Side-chain swaps in a nanobody designed against an HxlR family regulator

The target is an HxlR family transcriptional regulator from Streptomycetaceae, or possibly one domain of it.

Target sequence: MTTGSHETTSTRPPALRLERGSVHDEACPSFQGAVELVGRRWTGAILFAASRGARRFGEYRAVIAGISDRLLAQRLKELEAEGLIARSVIPSTPVQVRYELAPDGQALIAALQPLAQWSARRLRRVG

Starting nanobody, numbered sequentially along its chain: EVQLVESGGGVVQPGGSLRLSCVASRIDLSEYEVAWYRQTPGNQRDWLATITIFGTPDYADSVKGRFTVSRDNAKNTVYLQMNSLRPEDTALYYCRDGLGRYWGQGTLVTVSS

Here is the predicted structure of the unmutated complex.
């Protein structure tokens, strides 16, 4: 499942939407689409687990309490479709599937750090 | 109802170490930042440290370099490792998640010779 289904490589500042010259210009992912993607439950937890070395499905499940197998599988597929997690198949007996943080996923985690820090700073206040 | 339980407090000599635990029930801490606080008699609770959902810590100046906050999402637990403890670290210690709704009973740390 993909948010911001844009196929063009061209990116422009969002303040000048008319510069794109078309109502149907899907030249870049929208900011709204990016917010919705990162706001899905468990997305941050999965990306963090991947950054800490989780690779196999069971490793993600072990570090994300409360996620169902069905939802974990769904989120991993969504993140793979967005290019944030890379899925690979290891030809072994039995076959192994790995989900690893892709370079774009690393970039997204970095982009989210200021937001996470902003949110966490609000806890400095007692009450 | 959400419950956070602090543990690991005790009596230790100056210069000693303790590790506190904050274990959650009914919520998944992997979705929330968690912060540690302490309170001495007659005073308000003071913020000590926070850890983001991505594991990035932040510390009050009074404990920076001596305390380390960490998370173990598999155990639904956040830790506070306290090193080089001083008598002024004697307090009741609390954790709270990003929802900020509940204070637990806390865990008592006493640093005395």
């Amino acid at each position: 499942m993909t948010t911001g289904s844009h196929e063009t490589t061209s990116t422009r500042p969002p303040a000048l939407r008319l510069e794109r010259g078309s109502v149907h210009d899907e030249a870049c992912p929208s900011f709204q689409g990016a917010v919705e993607l990162v706001g899905r439950r468990w997305t941050g937890a999965i990306l963090f687990a991947a950054s800490r070395g989780a690779r196999r499905f069971g490793e993600y499940r072990a570090v994300i309490a409360g996620i169902s197998d069905r939802l974990l599988a769904q989120r991993l597929k969504e993140l793979e479709a967005e290019g944030l997690i890379a899925r690979s198949v290891i030809p072994s007996t039995p076959v192994q599937v790995r989900y690893e943080l892709a370079p774009d996923g690393q970039a997204l985690i970095a982009a989210l750090q200021p937001l996470a820090q902003w949110s966490a700073r609000r806890l400095r206040r007692v009450g | 109802e959400v419950q956070l339980v602090e543990s690991g407090g005790g009596v230790v000599q100056p210069g000693g170490s303790l590790r506190l635990s904050c274990v959650a029930s009914r919520i998944d801490l992997s979705e929330y930042e968690v912060a540690w606080y302490r309170q001495t008699p007659g005073n308000q609770r003071d913020w000590l440290a926070t850890i983001t959902i991505f594991g990035t810590p932040d510390y009050a100046d009074s404990v920076k370099g001596r305390f380390t906050v960490s998370r173990d999402n598999a155990k639904n637990t956040v830790y506070l490792q306290m090193n080089s403890l001083r008598p002024e670290d004697t307090a009741l210690y609390y954790c709270r998640d990003g929802l900020g709704r509940y204070w637990g009973q806390g865990t008592l740390v006493t640093v005395s010779s």

Every structure and every effect on binding here is a computer model's judgment of the interface, not a measurement.

1. We begin with F54→M/R96→N, in the nanobody's CDR2 and CDR3, and predicted binding is much weaker than for the starting design, our template. In the template, F54 lies against the target's G44, F48, L112, Q113 and A116, while R96 only grazes the target's C-terminal tail. With both swapped, the model cannot place the nanobody reliably. Losing the aromatic ring is the likelier cause, though this pair cannot establish that.

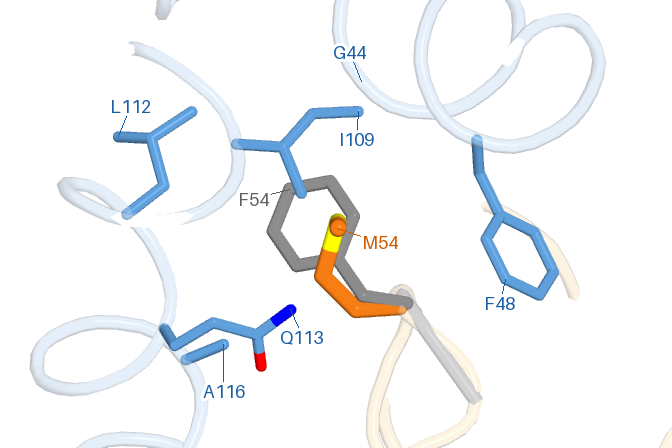
F54→M laid onto the template's pose near target F48, L112 and A116, with the old side chain gray, the new one orange and target residues blue. Dashes in these pictures mark polar contacts in a single prediction; the description keeps to bonds found in a majority of the models.

2. With G55→K in CDR2, the design is much less likely to bind, by the model. The glycine sits at the edge of target F48, and the lysine version has no dependable docked structure. Target R52 is nearby, so repulsion between positive charges is a plausible reason. The template stays.

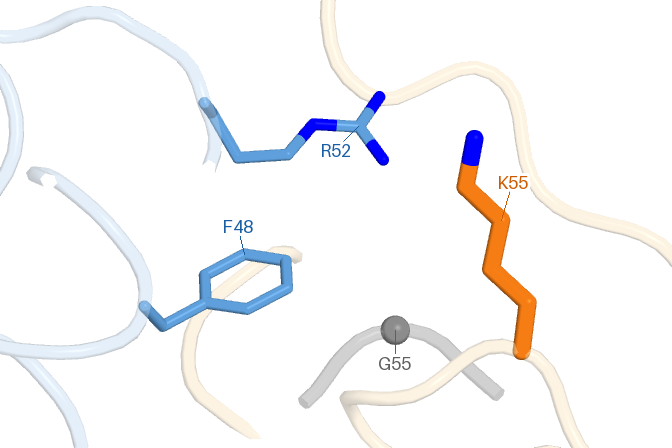
G55→K, with target F48 and R52.

3. At the same position, G55→E has a positive predicted effect. Where glycine hardly reached target F48, glutamate rests against the ring and forms a salt bridge with target R52. Lysine and glutamate are both long and flexible, so their opposite outcomes suggest that charge makes the difference. This design becomes the template.

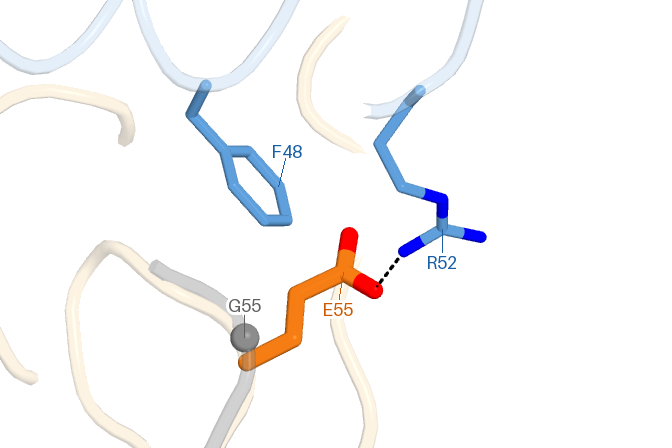
G55→E, with target F48 and R52.

4. The CDR2 swap D58→T is expected to give a much weaker binder. The aspartate forms a salt bridge with target R124, and with threonine the model settles on no clear binding mode. Threonine is polar but uncharged, so the lost ion pair probably explains the drop. We keep D58.

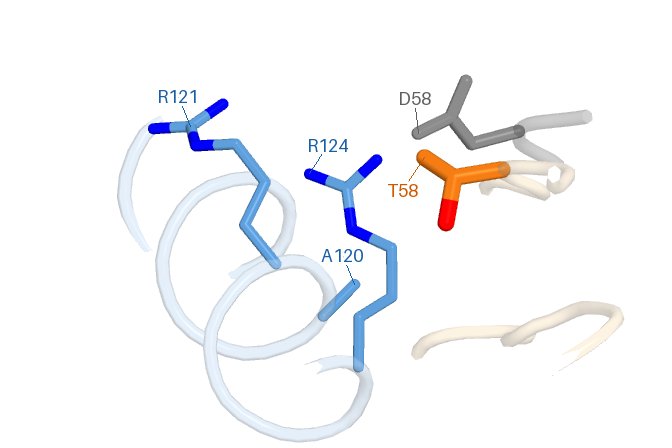
D58→T, with target A120, R121 and R124.

5. In CDR1, D28→W makes predicted binding much stronger. The aspartate touches target W42 and hydrogen bonds to the backbone of target A65. Tryptophan gives up that bond and lies across the target's W42, A65 and G66. A broad, flat ring seems to suit this loop surface, where an aromatic residue sits beside two very small ones. W28 joins E55 in the template.

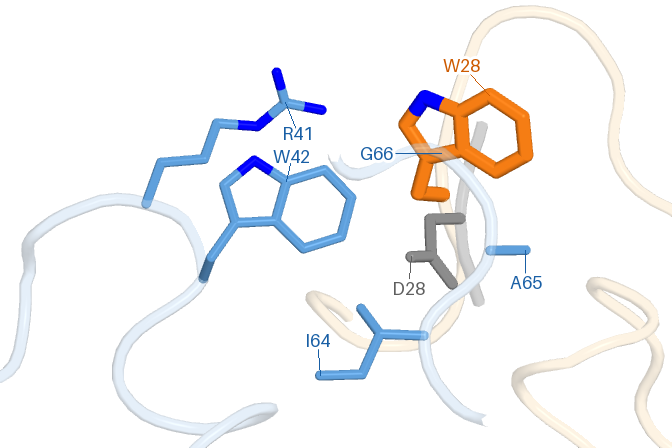
D28→W, with target W42, A65 and G66 and their neighbors.

6. Back in CDR2, the predicted effect of F54→Y is strongly negative. Tyrosine keeps the phenylalanine's contacts with target F48, L112, Q113 and A116, and even adds I109, so the contacts alone do not explain the result. One possibility is the cost of burying a hydroxyl in a mostly nonpolar site. F54 stays.

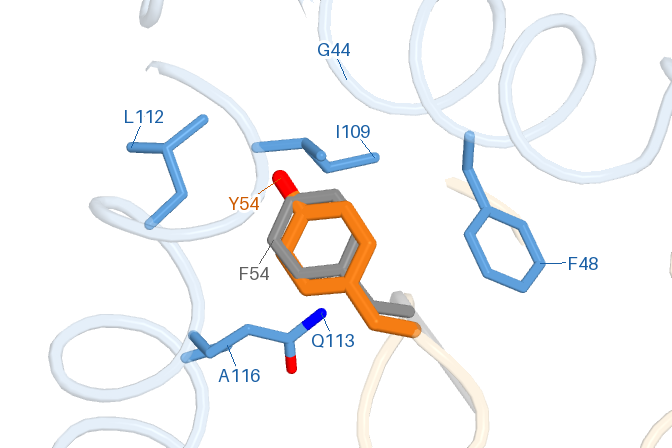
F54→Y among target F48, I109, L112, Q113 and A116.

7. With F54→W, the model again finds the design far less likely to bind. Tryptophan reaches target I109 but loses A116, while holding on to F48, L112 and Q113. The larger ring may fit poorly between the target's helices. Taken with tyrosine, this suggests that being aromatic is not enough here, and the template is unchanged.

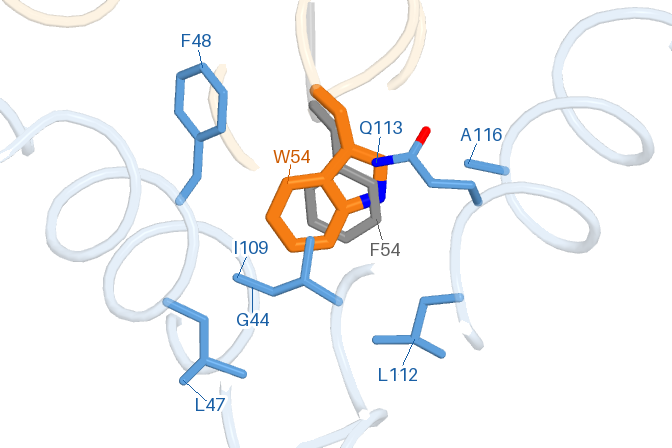
F54→W among target F48, I109, L112, Q113 and A116.

8. For I53→G/D58→F, both in CDR2, predicted binding is far weaker. In the template, I53 only brushes target F48, and D58 pairs with target R124. The new design has no trustworthy placement. Phenylalanine cannot make that salt bridge, and glycine may loosen the loop, so either swap could be responsible. Neither is kept.

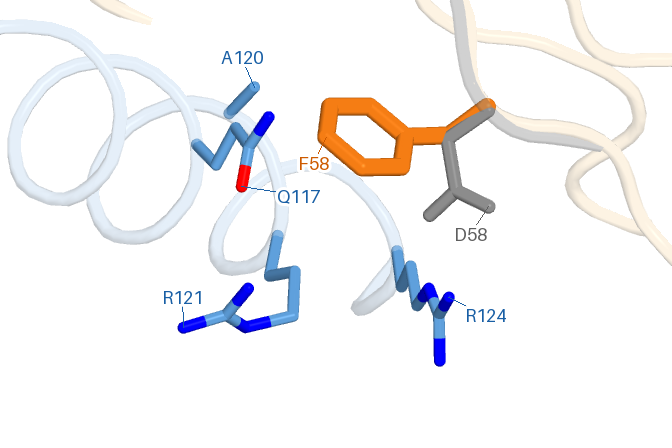
D58→F laid onto the template's pose, with target Q117, A120, R121 and R124.

9. Combining T50→S/G98→R, in CDR2 and CDR3, gives a design expected to be a stronger binder. Serine makes less contact with target A120 than threonine did, and R98, like the glycine before it, scarcely meets target L123. Elsewhere, the nanobody's F54 now reaches target I109, and its L99 takes up contact with target L123 as its E33 lets go. The gain may come from this resettling, but neither swap can be credited alone. Both enter the template.

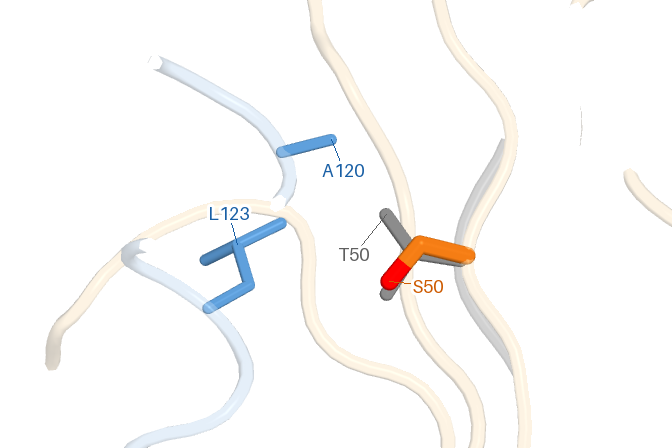
T50→S, with target A120 and L123.

10. The pair S30→R/S50→N, in CDR1 and CDR2, has a large negative predicted effect. Both serines make only glancing contact, S30 with target W42, A45 and I64, and S50 with target A120. After the swaps, the model is unsure where the nanobody sits. Light contact need not mean spare room, and either larger side chain might crowd the interface. Both serines remain.

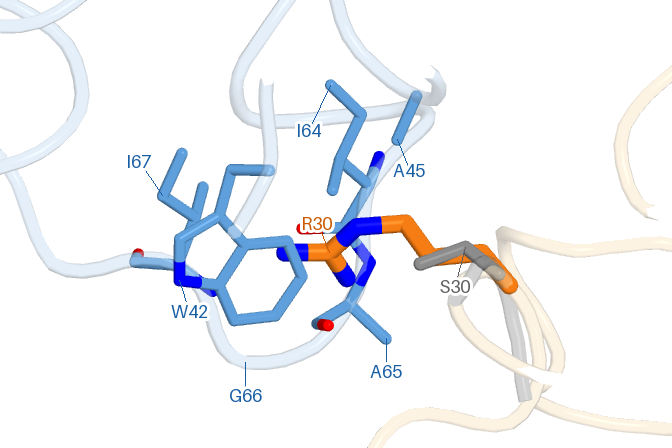
S30→R laid onto the template's pose, near target W42, A45 and I64.

11. With S50→P/E55→S in CDR2, we expect a much weaker binder. S50 contributes little direct contact, whereas E55 engages target F48 and R52, and the variant yields no reliable complex. Serine cannot replace the salt bridge, and proline could distort the strand leading into the loop. The two effects cannot be separated, and the template stands.

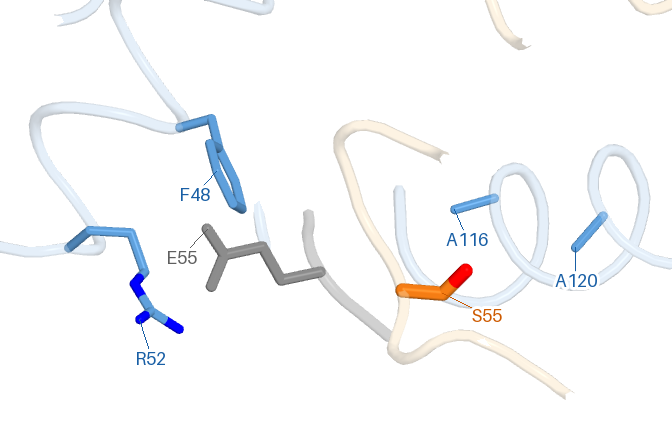
E55→S, with target F48, R52, A116 and A120.

12. The single CDR2 swap T56→P leaves the design much less likely to bind, by the model. Threonine hydrogen bonds to target Q113 and leans on target Q117. With proline, the docking becomes uncertain. Proline has no hydroxyl and also restricts the backbone, and either could matter. We keep T56.

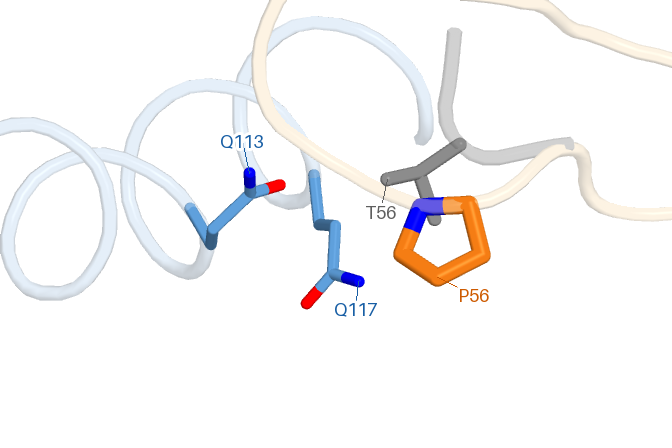
T56→P laid onto the template's pose, with target Q113 and Q117.

13. For E55→F in CDR2, predicted binding is weaker. Phenylalanine still meets target F48, but the salt bridge to target R52 is gone. The nanobody's E31 also loses its salt bridge to target R41, its L99 leaves target L123, and its F54 trades target I109 for G44. Nonpolar contact apparently does not make up for the charge pair, so E55 stays.

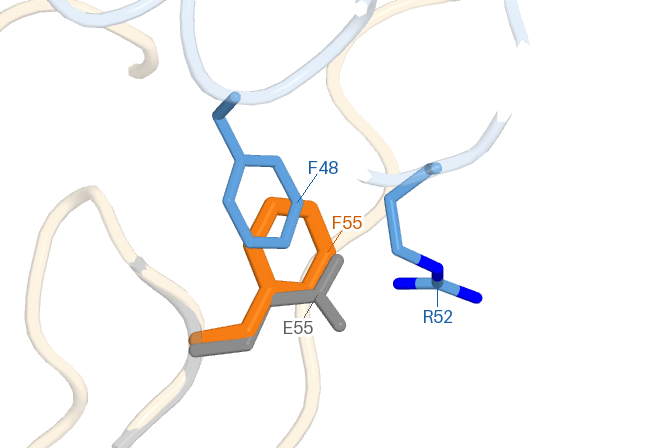
E55→F, with target F48 and R52.

14. Swapping A35→R/F54→N, in CDR1 and CDR2, has a strongly negative predicted effect. In the template, A35 sits against target L123, and F54 fills the site lined by target F48, I109, L112, Q113 and A116. The model finds no convincing arrangement for the variant. Both swaps put polar groups against nonpolar surface, so either could do the damage, and neither goes forward.

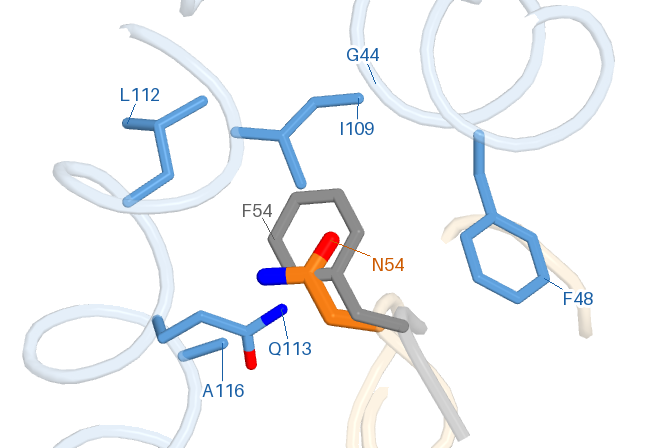
F54→N laid onto the template's pose, near target F48, I109, L112 and A116.

15. The CDR2 pair T52→L/F54→H is expected to make a far weaker binder. T52 lies against target A116 and Q117, beside the site that holds the nanobody's F54. The new complex is too uncertain to read contacts from. Leucine may be too bulky, or histidine too polar for that site, or both. The template is unchanged.

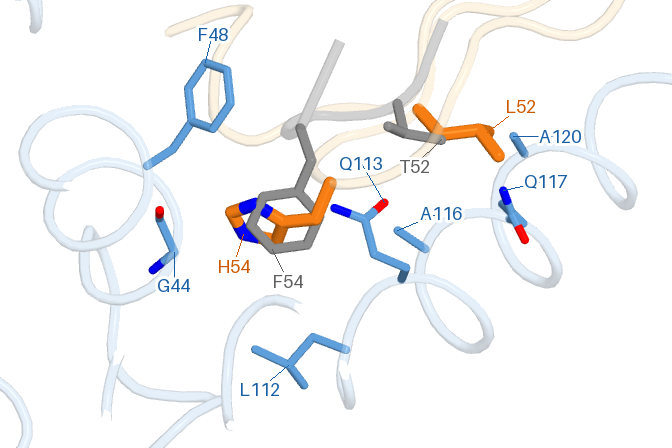
T52→L/F54→H laid onto the template's pose, near target F48, L112, A116 and Q117.

16. With E33→V in CDR1, the model rates the design less likely to bind. Valine keeps contact with target A120 and adds L123, but loses the glutamate's hydrogen bond to target S119. The nanobody's R98 now comes close to the like-charged target R122, its R96 loses a hydrogen bond to the backbone of target R125, and its T52 and L99 part from target Q117 and L123. Glutamate may both anchor this region and temper its positive charge. We keep E33.

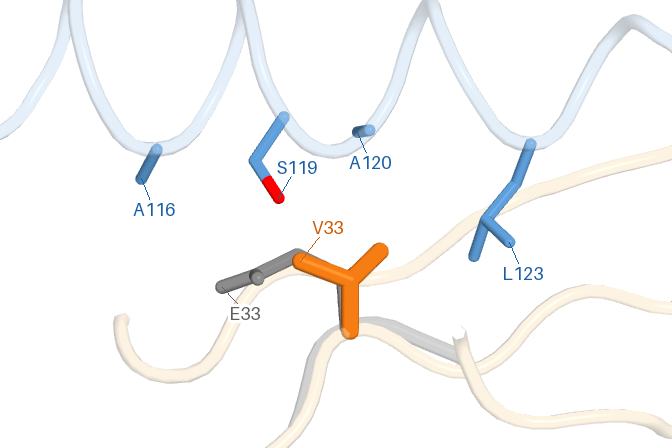
E33→V, with target A116, S119, A120 and L123.

17. For E31→L/F54→Y, in CDR1 and CDR2, predicted binding is much weaker. E31 lies against target R41 and W42, making a salt bridge to the first and a hydrogen bond to the backbone of the second. Leucine's side chain can do neither, and the model cannot dock the variant with any assurance. Since tyrosine alone was already strongly disfavored in F54's site, leucine's share is unknown. Neither swap is kept.

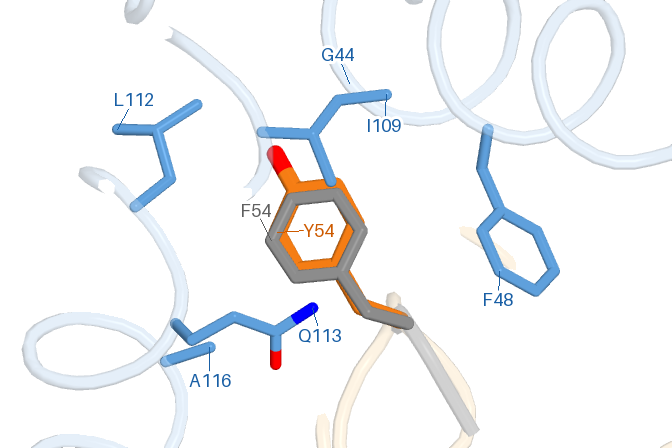
F54→Y laid onto the template's pose, near target F48, I109, L112 and A116.

The best overall is design 9, which carries D28→W/T50→S/G55→E/G98→R. It is expected to be a much stronger binder than the starting nanobody, and its interface is modelled with confidence.

Final sequence: EVQLVESGGGVVQPGGSLRLSCVASRIWLSEYEVAWYRQTPGNQRDWLASITIFETPDYADSVKGRFTVSRDNAKNTVYLQMNSLRPEDTALYYCRDRLGRYWGQGTLVTVSS

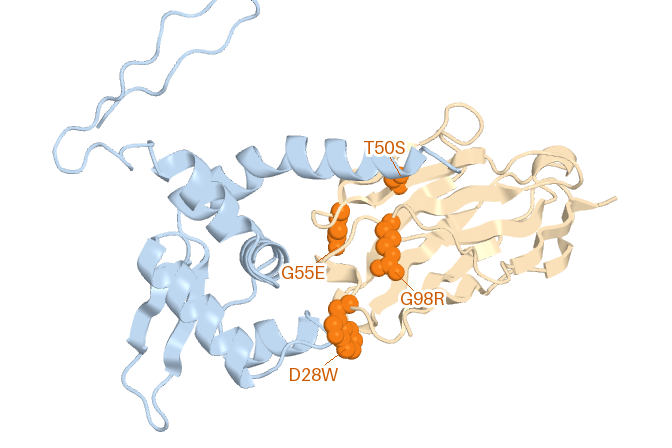
The whole final complex, with the target pale blue, the nanobody pale orange and the side chains that differ from the start as orange spheres.

So what does this target want? The predictions favor phenylalanine at nanobody position 54, seated among target F48, I109, L112 and A116, and tryptophan at position 28, covering target W42, A65 and G66. They also favor acidic side chains facing the target's arginines, with E55 at target R52 and D58 at target R124. The nanobody's E31 meets target R41 in the same way, though no single swap tests it.

Polar side chains are preferred at nanobody positions 33 and 56, where glutamate and threonine hydrogen bond to target S119 and Q113. The nanobody's S50 and R98 are supported only as a pair. Its framework residues Y37, R45, W47 and W103 hold the target's C-terminal stretch in the model, but remain untested.

The predictions argue against tyrosine or tryptophan at position 54, a positive charge at 55, proline at 56, and giving up the acids at 33, 55 or 58. Larger side chains at 30, 35, 50 and 52 also look risky, although that evidence comes from paired swaps.